The site on the Streptomyces anti-sigma factor antagonist posed a mixed chemical problem. Its helices and loops placed nonpolar side chains beside hydroxyl groups and charges, so a binder had to cover a greasy surface without leaving buried polar groups unpaired. Variants of a 120-residue nanobody were compared at this site, each against the current lead, meaning the best design up to that point. All structures and effects on binding came from a structure prediction model and should be read as plausible estimates, not measurements.

Target sequence: MTAVPSVRRADDCGAWAVVILTGEVDLALAPALREIVDALIADGRARIVLDLEDVSFMDSSALGVLVYAMRQAEALGGALRLAGPCEQVRRMLELTGLDTVVQVFARVAAACDHPDL

Starting nanobody: QVQLVESGGGMVQPGGSLRLSCAASGFTISSYVTSWVRRAPGKGPEWVSDIFLKSTFLYYADSVKGRFTISRDNAKNTLYLQMNSLKPEDTALYYCVKDSFIGGRYELSWGQGTQVTVSS

Structure prediction before any mutation:
Amino acid sequence: MTAVPSVRRADDCGAWAVVILTGEVDLALAPALREIVDALIADGRARIVLDLEDVSFMDSSALGVLVYAMRQAEALGGALRLAGPCEQVRRMLELTGLDTVVQVFARVAAACDHPDL
Amino acid sequence: QVQLVESGGGMVQPGGSLRLSCAASGFTISSYVTSWVRRAPGKGPEWVSDIFLKSTFLYYADSVKGRFTISRDNAKNTLYLQMNSLKPEDTALYYCVKDSFIGGRYELSWGQGTQVTVSS
Repeated sequence: MTAVPSVRRADDCGAWAVVILTGEVDLALAPALREIVDALIADGRARIVLDLEDVSFMDSSALGVLVYAMRQAEALGGALRLAGPCEQVRRMLELTGLDTVVQVFARVAAACDHPDL
Repeated sequence: QVQLVESGGGMVQPGGSLRLSCAASGFTISSYVTSWVRRAPGKGPEWVSDIFLKSTFLYYADSVKGRFTISRDNAKNTLYLQMNSLKPEDTALYYCVKDSFIGGRYELSWGQGTQVTVSS
């Protein structure tokens, strides 16, 4: 059975808020992702890791929310980091050039341990 | 040396239009994410729009969607922002920005800015 698309908070990883995405992340899921990002930003949580390990697909709607999250976090002196993208997602990040403005890690632990400097 | 020179700002009444230009030198504009960022009086920076390496992949802040259009001319190495239906809250210093992540560090190159003032 294909995993049901979802977005949820996980336990923090140091100073980093962790958000887990699952399944196909497209127009249907994008509003839920943005809502979680907005809540984090409103709470002053500007260091955000998106865990993409269980994401099978992203389209332009999903990538647009990633840009939004990145820009909101940067406005507060923080950053958006991505962990565990599959080949399809990594290819989309490369085609758009988003991978040149956001850090991508193999897994969440690596994203959380990487220094800010 | 990377240089970004903005122009096209000015004073305009509400509902008016302006077109901002950013002449880039020292890099190929189509090889980087480039952006317009504005600073209103007493406020922090607001990212207005991004144009990515694939010129059909664009981002706009909610506050400007449907009114502003980012574009670039690769032959002239120039970034543009067409601003229509201007409002007093669009009053700000507008910067052209080259955005990249180099060597594990977030790197922004900023122009000097061009002032846009929208008032009755």

Residues were numbered sequentially along each chain, without an antibody numbering scheme. All mutations were in the binder, whose three variable loops are called CDR1, CDR2 and CDR3.

## Variant 1: position 54

Mutating lysine 54 to isoleucine in CDR2 was predicted to be highly beneficial. The starting nanobody could not be placed reliably on the target, whereas the variant docked with Ile54 against target Leu95 and Thr96. A branched hydrocarbon probably suited the leucine and the threonine methyl group better than a flexible, charged side chain did. This variant became the current lead.

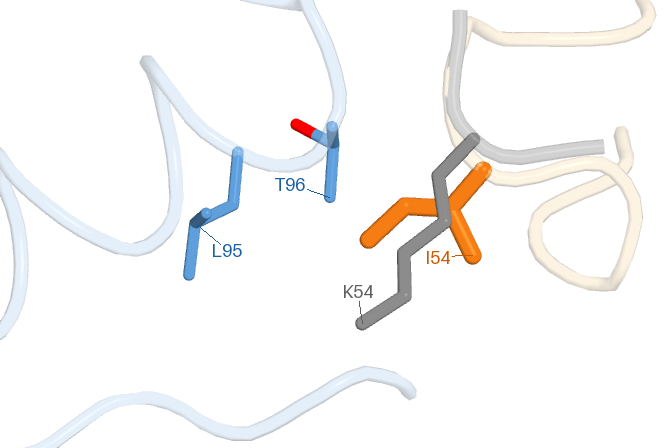
Lysine 54 to isoleucine beside target Leu95 and Thr96, with the old side chain in gray, the new one in orange and target residues in blue. Only one of the repeated predictions is pictured each time, with dashes for its possible hydrogen bonds; the text goes by what most predictions agree on, which may be fewer bonds.

## Variant 2: position 50

With aspartate 50 to glutamine in CDR2, the design ranked far lower than the current lead. Asp50 had formed a salt bridge with target Arg71, and after the mutation no dependable binding mode emerged. Glutamine can form hydrogen bonds but is longer and uncharged, which suggested that the charge pairing mattered. Aspartate was retained.

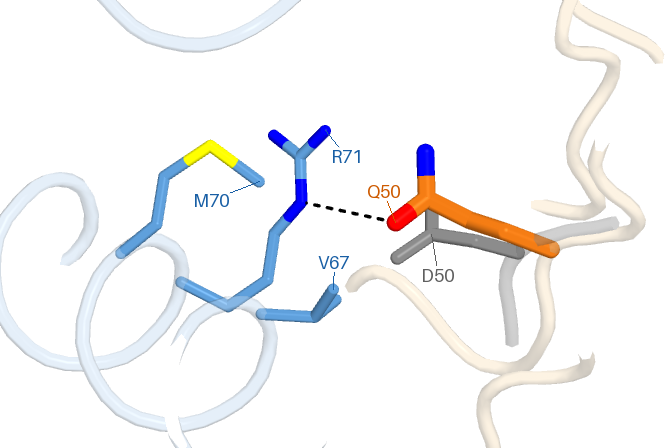
Aspartate 50 to glutamine, with target Val67, Met70 and Arg71.

## Variant 3: position 59

The calculation strongly disfavored tyrosine 59 to leucine, also in CDR2. Tyr59 had rested against target Val67, Tyr68 and Arg71 along a helix, while the leucine variant had no well-defined position. Leucine kept the nonpolar character but probably lacked the reach and flat face to span these residues. The current lead was unchanged.

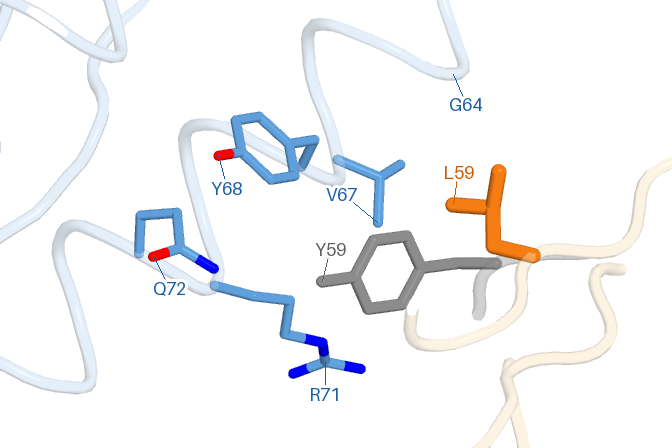
Tyrosine 59 to leucine, near target Val67, Tyr68 and Arg71.

## Variant 4: position 59

Tyrosine 59 to isoleucine was predicted to be severely damaging and was not kept. The tyrosine's packing along the target helix again gave way to an uncertain complex. That both aliphatic isomers fared so poorly suggested that hydrophobicity alone was insufficient here.

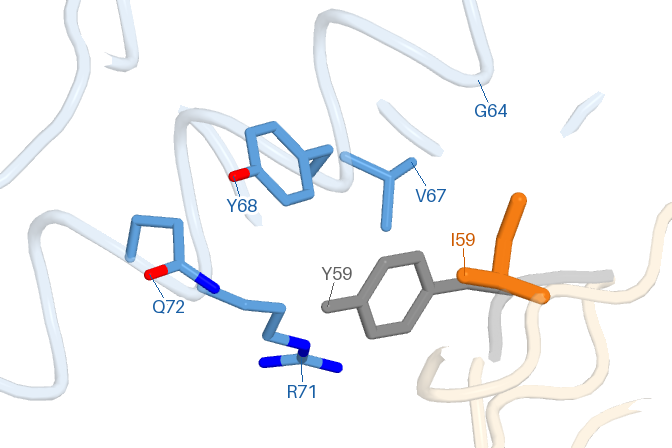
Tyrosine 59 to isoleucine, near target Val67, Tyr68 and Arg71.

## Variant 5: positions 53 and 59

Two CDR2 mutations, leucine 53 to serine and tyrosine 59 to threonine, together ranked far lower. In the current lead, Leu53 touched target Gly97 and shared a backbone hydrogen bond with target Thr96, while Tyr59 covered the helix. With small polar residues at both positions, the binder could not be docked with confidence. Lost packing was a likely cause, although neither mutation could be blamed individually. Both were dropped.

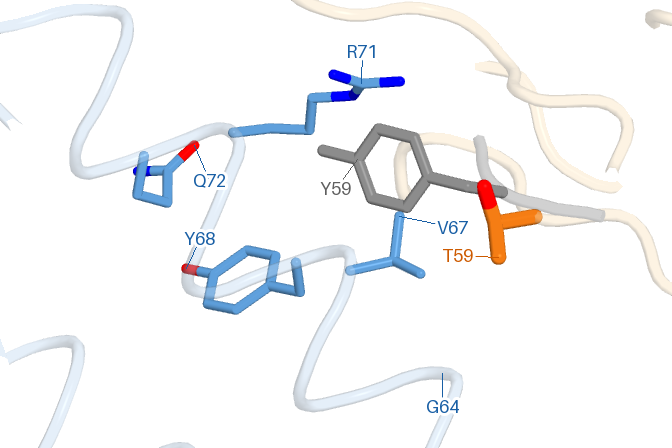
Tyrosine 59 to threonine, with target Val67, Tyr68 and Arg71.

## Variant 6: position 33

In CDR1, valine 33 to methionine was predicted to be strongly deleterious. Val33 had made a nonpolar contact with target Val101, and the methionine variant gave no reliable complex. Methionine is also hydrophobic, so its longer, more flexible chain may simply have fitted poorly. Valine stayed in place.

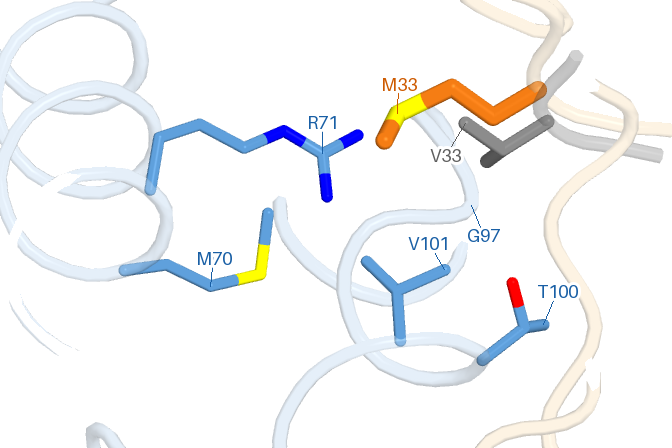
Valine 33 to methionine, among target Met70, Arg71, Thr100 and Val101.

## Variant 7: position 33

Valine 33 to tryptophan ranked far lower and was discarded. The compact contact with target Val101 was replaced by an unresolved binding mode. Taken with the methionine result, this suggested that there was little room for a side chain larger than valine.

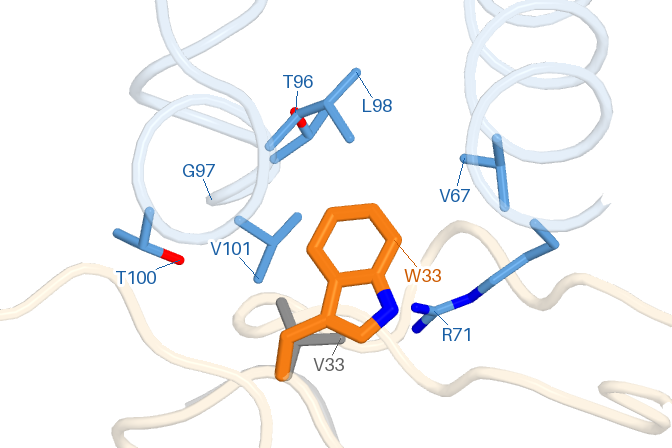
Valine 33 to tryptophan, among target Val67, Arg71, Leu98 and Val101.

## Variant 8: positions 35 and 101

Serine 35 to glutamine in CDR1, combined with phenylalanine 101 to histidine in CDR3, was disfavored by the calculation. Either residue at position 35 only grazed target Arg71. Phe101 had lain against target Thr100 and Gln103, with a backbone hydrogen bond to the threonine. His101 kept that bond, shifted its packing to target Val101, and added hydrogen bonds to that valine's backbone and to target Glu74. Binder Lys65 also ceased to sit close to the like-charged target Arg34.

These apparent gains did not explain the outcome. The cost of removing water from polar groups may have outweighed them, but the two mutations were not separated. Neither was kept.

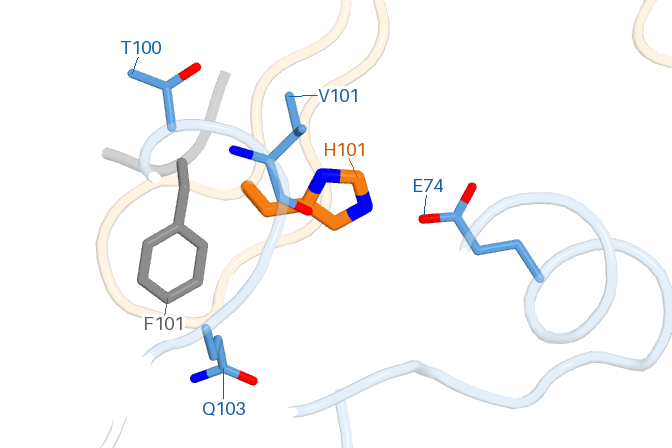
Phenylalanine 101 to histidine, with target Glu74, Thr100, Val101 and Gln103.

## Variant 9: position 101

Phenylalanine 101 to leucine was predicted to be advantageous. Leu101 preserved the backbone hydrogen bond to target Thr100 and the packing against target Thr100 and Gln103, and it also reached target Val101 and Val102. Its branched side chain probably followed this loop more closely than a rigid ring could. The mutation joined Ile54 in the current lead.

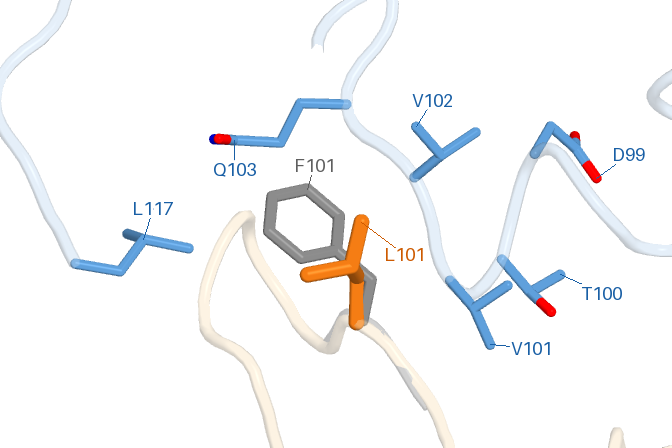
Phenylalanine 101 to leucine, beside target Thr100, Val101, Val102 and Gln103.

## Variant 10: position 53

The variant carrying leucine 53 to tryptophan ranked lower. Trp53 maintained the backbone hydrogen bond to target Thr96 and the contact with target Gly97, and added packing against target Thr96 and Thr100. Elsewhere, however, binder Asp99 came close to target Glu74. Repulsion between these carboxylates, or strain from accommodating the large ring, may have offset the broader contact. Leu53 was retained.

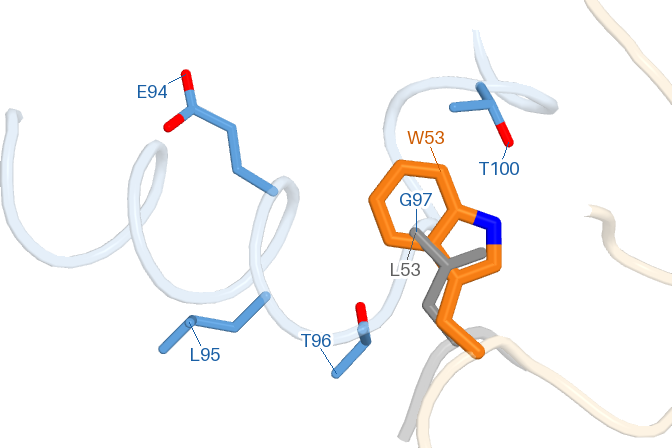
Leucine 53 to tryptophan, near target Thr96, Gly97 and Thr100.

## Variant 11: positions 35 and 59

Pairing serine 35 to glycine with tyrosine 59 to histidine was predicted to be deleterious. Gly35 lost the serine's marginal contact with target Arg71. His59 still lay against target Val67 and Tyr68 but no longer reached the arginine. The setback was smaller than in the earlier position 59 variants, consistent with an aromatic ring preserving part of tyrosine's role, although the accompanying mutation and the newer lead complicated that comparison. The pair was not carried forward.

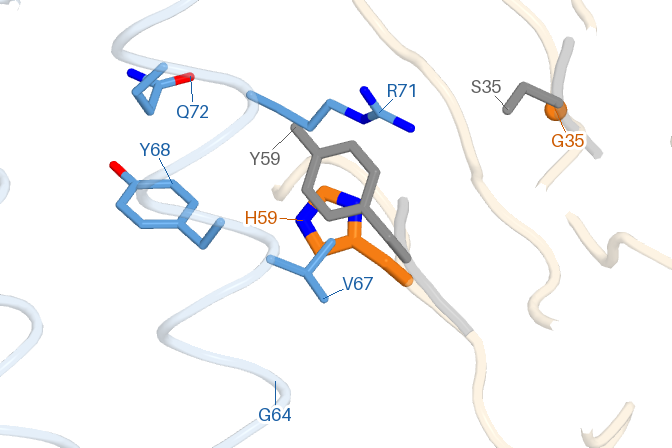
Tyrosine 59 to histidine and serine 35 to glycine, with target Val67, Tyr68 and Arg71.

## Variant 12: position 57

Phenylalanine 57 to glutamine in CDR2 was strongly disfavored by the calculation. Phe57 had covered target Leu63, Gly64, Val67 and Thr96, and without it the binder's placement became uncertain. A helical glycine leaves a shallow hollow that a ring can occupy, and a polar amide was probably a poor substitute on this largely nonpolar patch. The current lead kept phenylalanine.

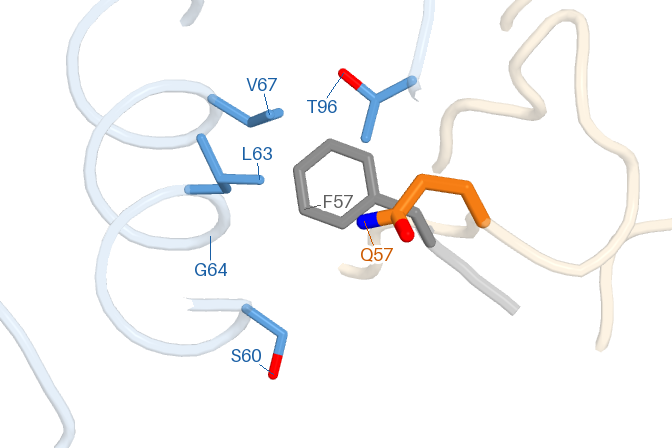
Phenylalanine 57 to glutamine, beside target Leu63, Gly64, Val67 and Thr96.

## Variant 13: position 33

Changing valine 33 to threonine was predicted to be highly damaging. Where valine had met target Val101, threonine supported no trustworthy docking arrangement. Threonine has nearly the same shape, with a hydroxyl in place of one methyl group, so bulk was an unlikely explanation. The position appeared to need a side chain that was both compact and nonpolar, and valine remained.

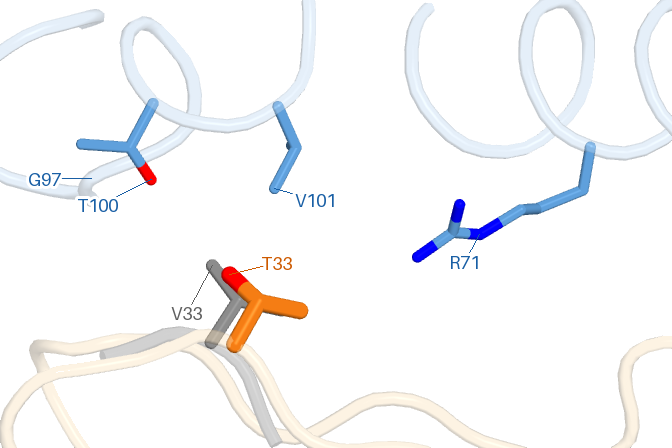
Valine 33 to threonine, near target Arg71, Gly97, Thr100 and Val101.

## Variant 14: positions 100 and 106

With serine 100 to valine and tyrosine 106 to arginine, both in CDR3, the design ranked far higher. Binder Val100, like the serine before it, only brushed target Thr100 and Val101. Tyr106 had leaned on target Leu117, whereas Arg106 formed a salt bridge with target Glu74 and a hydrogen bond to the backbone of target Val101, despite lying near the positive target Arg71. Binder Ile54 also regained its contact with target Thr96, which had lapsed in the preceding lead.

The arginine's polar contacts offered a plausible explanation, but valine might have helped by shaping the loop, and neither was tested alone. Both entered the current lead.

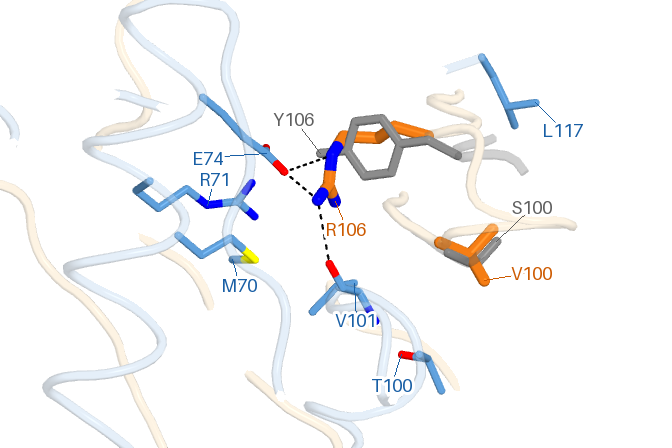
Tyrosine 106 to arginine and serine 100 to valine, with target Arg71, Glu74, Thr100, Val101 and Leu117.

## Variant 15: position 35

The calculation disfavored serine 35 to tyrosine. Tyr35 packed against target Arg71, which serine had scarcely reached, but binder Tyr59 lost that arginine and picked up target Gly64. Binder Ile54 lost target Thr96, while binder Leu101 regained packing on target Thr100. The added ring seemed to rearrange existing contacts more than it reinforced them, and serine was kept.

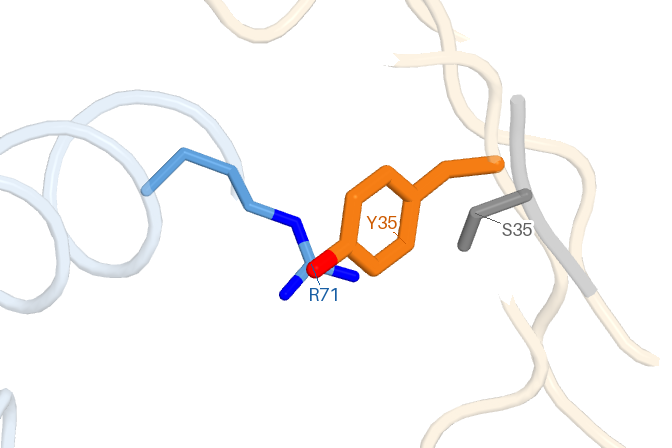
Serine 35 to tyrosine, next to target Arg71.

## Variant 16: positions 101 and 103

Leucine 101 to valine together with glycine 103 to tyrosine, both in CDR3, was predicted to be damaging. The new valine kept the backbone hydrogen bond to target Thr100 and the contact with target Val101, but exchanged target Val102 for target Leu117. Gly103 had lightly touched that leucine, whereas Tyr103 found no lasting partner. Either valine's shorter reach or the loss of glycine's flexibility could have been responsible. Neither mutation was adopted.

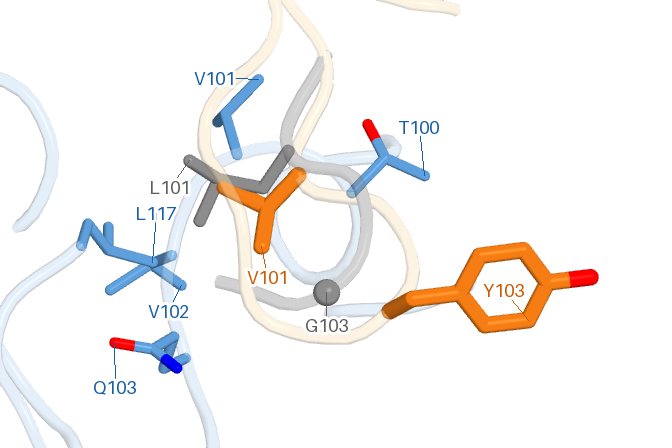
Leucine 101 to valine and glycine 103 to tyrosine, near target Thr100, Val101, Val102 and Leu117.

## Variant 17: position 100

Valine 100 to alanine ranked lower, leaving the current lead unchanged. Both residues made only glancing contact with target Thr100 and Val101, so direct packing did not explain the difference. Elsewhere, binder Leu101 added contact with target Thr100, and binder Asp99 approached the like-charged target Glu74, as it had in variant 10. Valine may therefore have acted indirectly, by holding CDR3 in a suitable conformation.

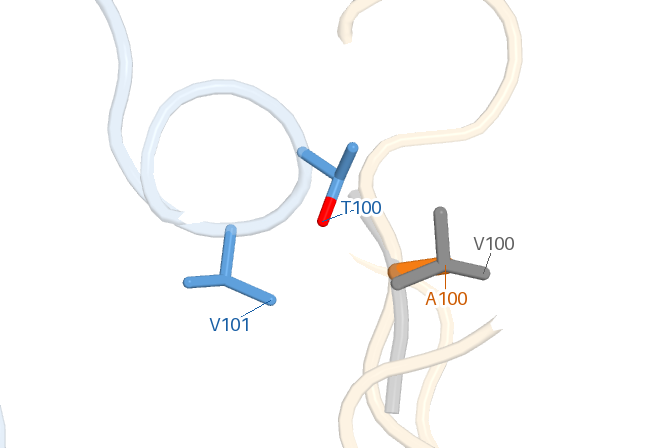
Valine 100 to alanine, beside target Thr100 and Val101.

## Final design and site preferences

The best design was variant 14, which ranked far higher than the start and had a confidently predicted interface. It carried lysine 54 to isoleucine, serine 100 to valine, phenylalanine 101 to leucine and tyrosine 106 to arginine.

Final nanobody: QVQLVESGGGMVQPGGSLRLSCAASGFTISSYVTSWVRRAPGKGPEWVSDIFLISTFLYYADSVKGRFTISRDNAKNTLYLQMNSLKPEDTALYYCVKDVLIGGRRELSWGQGTQVTVSS

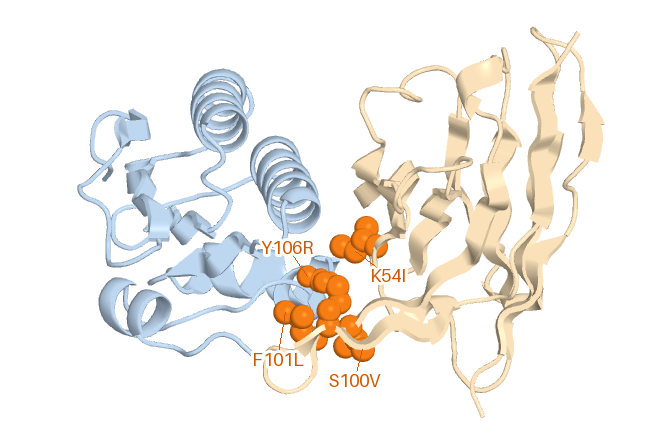
The whole final complex, with the target in pale blue, the binder in pale orange and side chains that differ from the start as orange spheres.

The predictions favored a largely nonpolar interface built around CDR2. Aromatic Phe57 and Tyr59 covered the target helix around Val67, supported by binder Phe52, which was not varied. Aliphatic Leu53 and Ile54 met the target stretch from Leu95 to Gly97. Around target Val101, the preference was for a compact, nonpolar valine at binder position 33 and a leucine at binder position 101. Backbone hydrogen bonds joined binder Leu53 to target Thr96 and binder Leu101 to target Thr100.

The favored design also paired the site's charges. Binder Asp50 and Asp99 engaged target Arg71, against which framework Trp47 packed, while binder Asp62 met target Arg34 and binder Arg106 met target Glu74. Of these residues, only Asp50 was tested alone. Arg106 was favored in combination with binder Val100, which itself ranked higher than alanine.

The calculations disfavored lysine at binder position 54, loss of the charge at 50, loss of the rings at 57 or 59, larger or polar residues at 33, and bulky rings at 35 or 53. Bringing binder Asp99 near target Glu74 also accompanied lower rankings. Added contacts alone did not ensure better predicted binding, which appeared to depend on matching each side chain's size and polarity to its surroundings.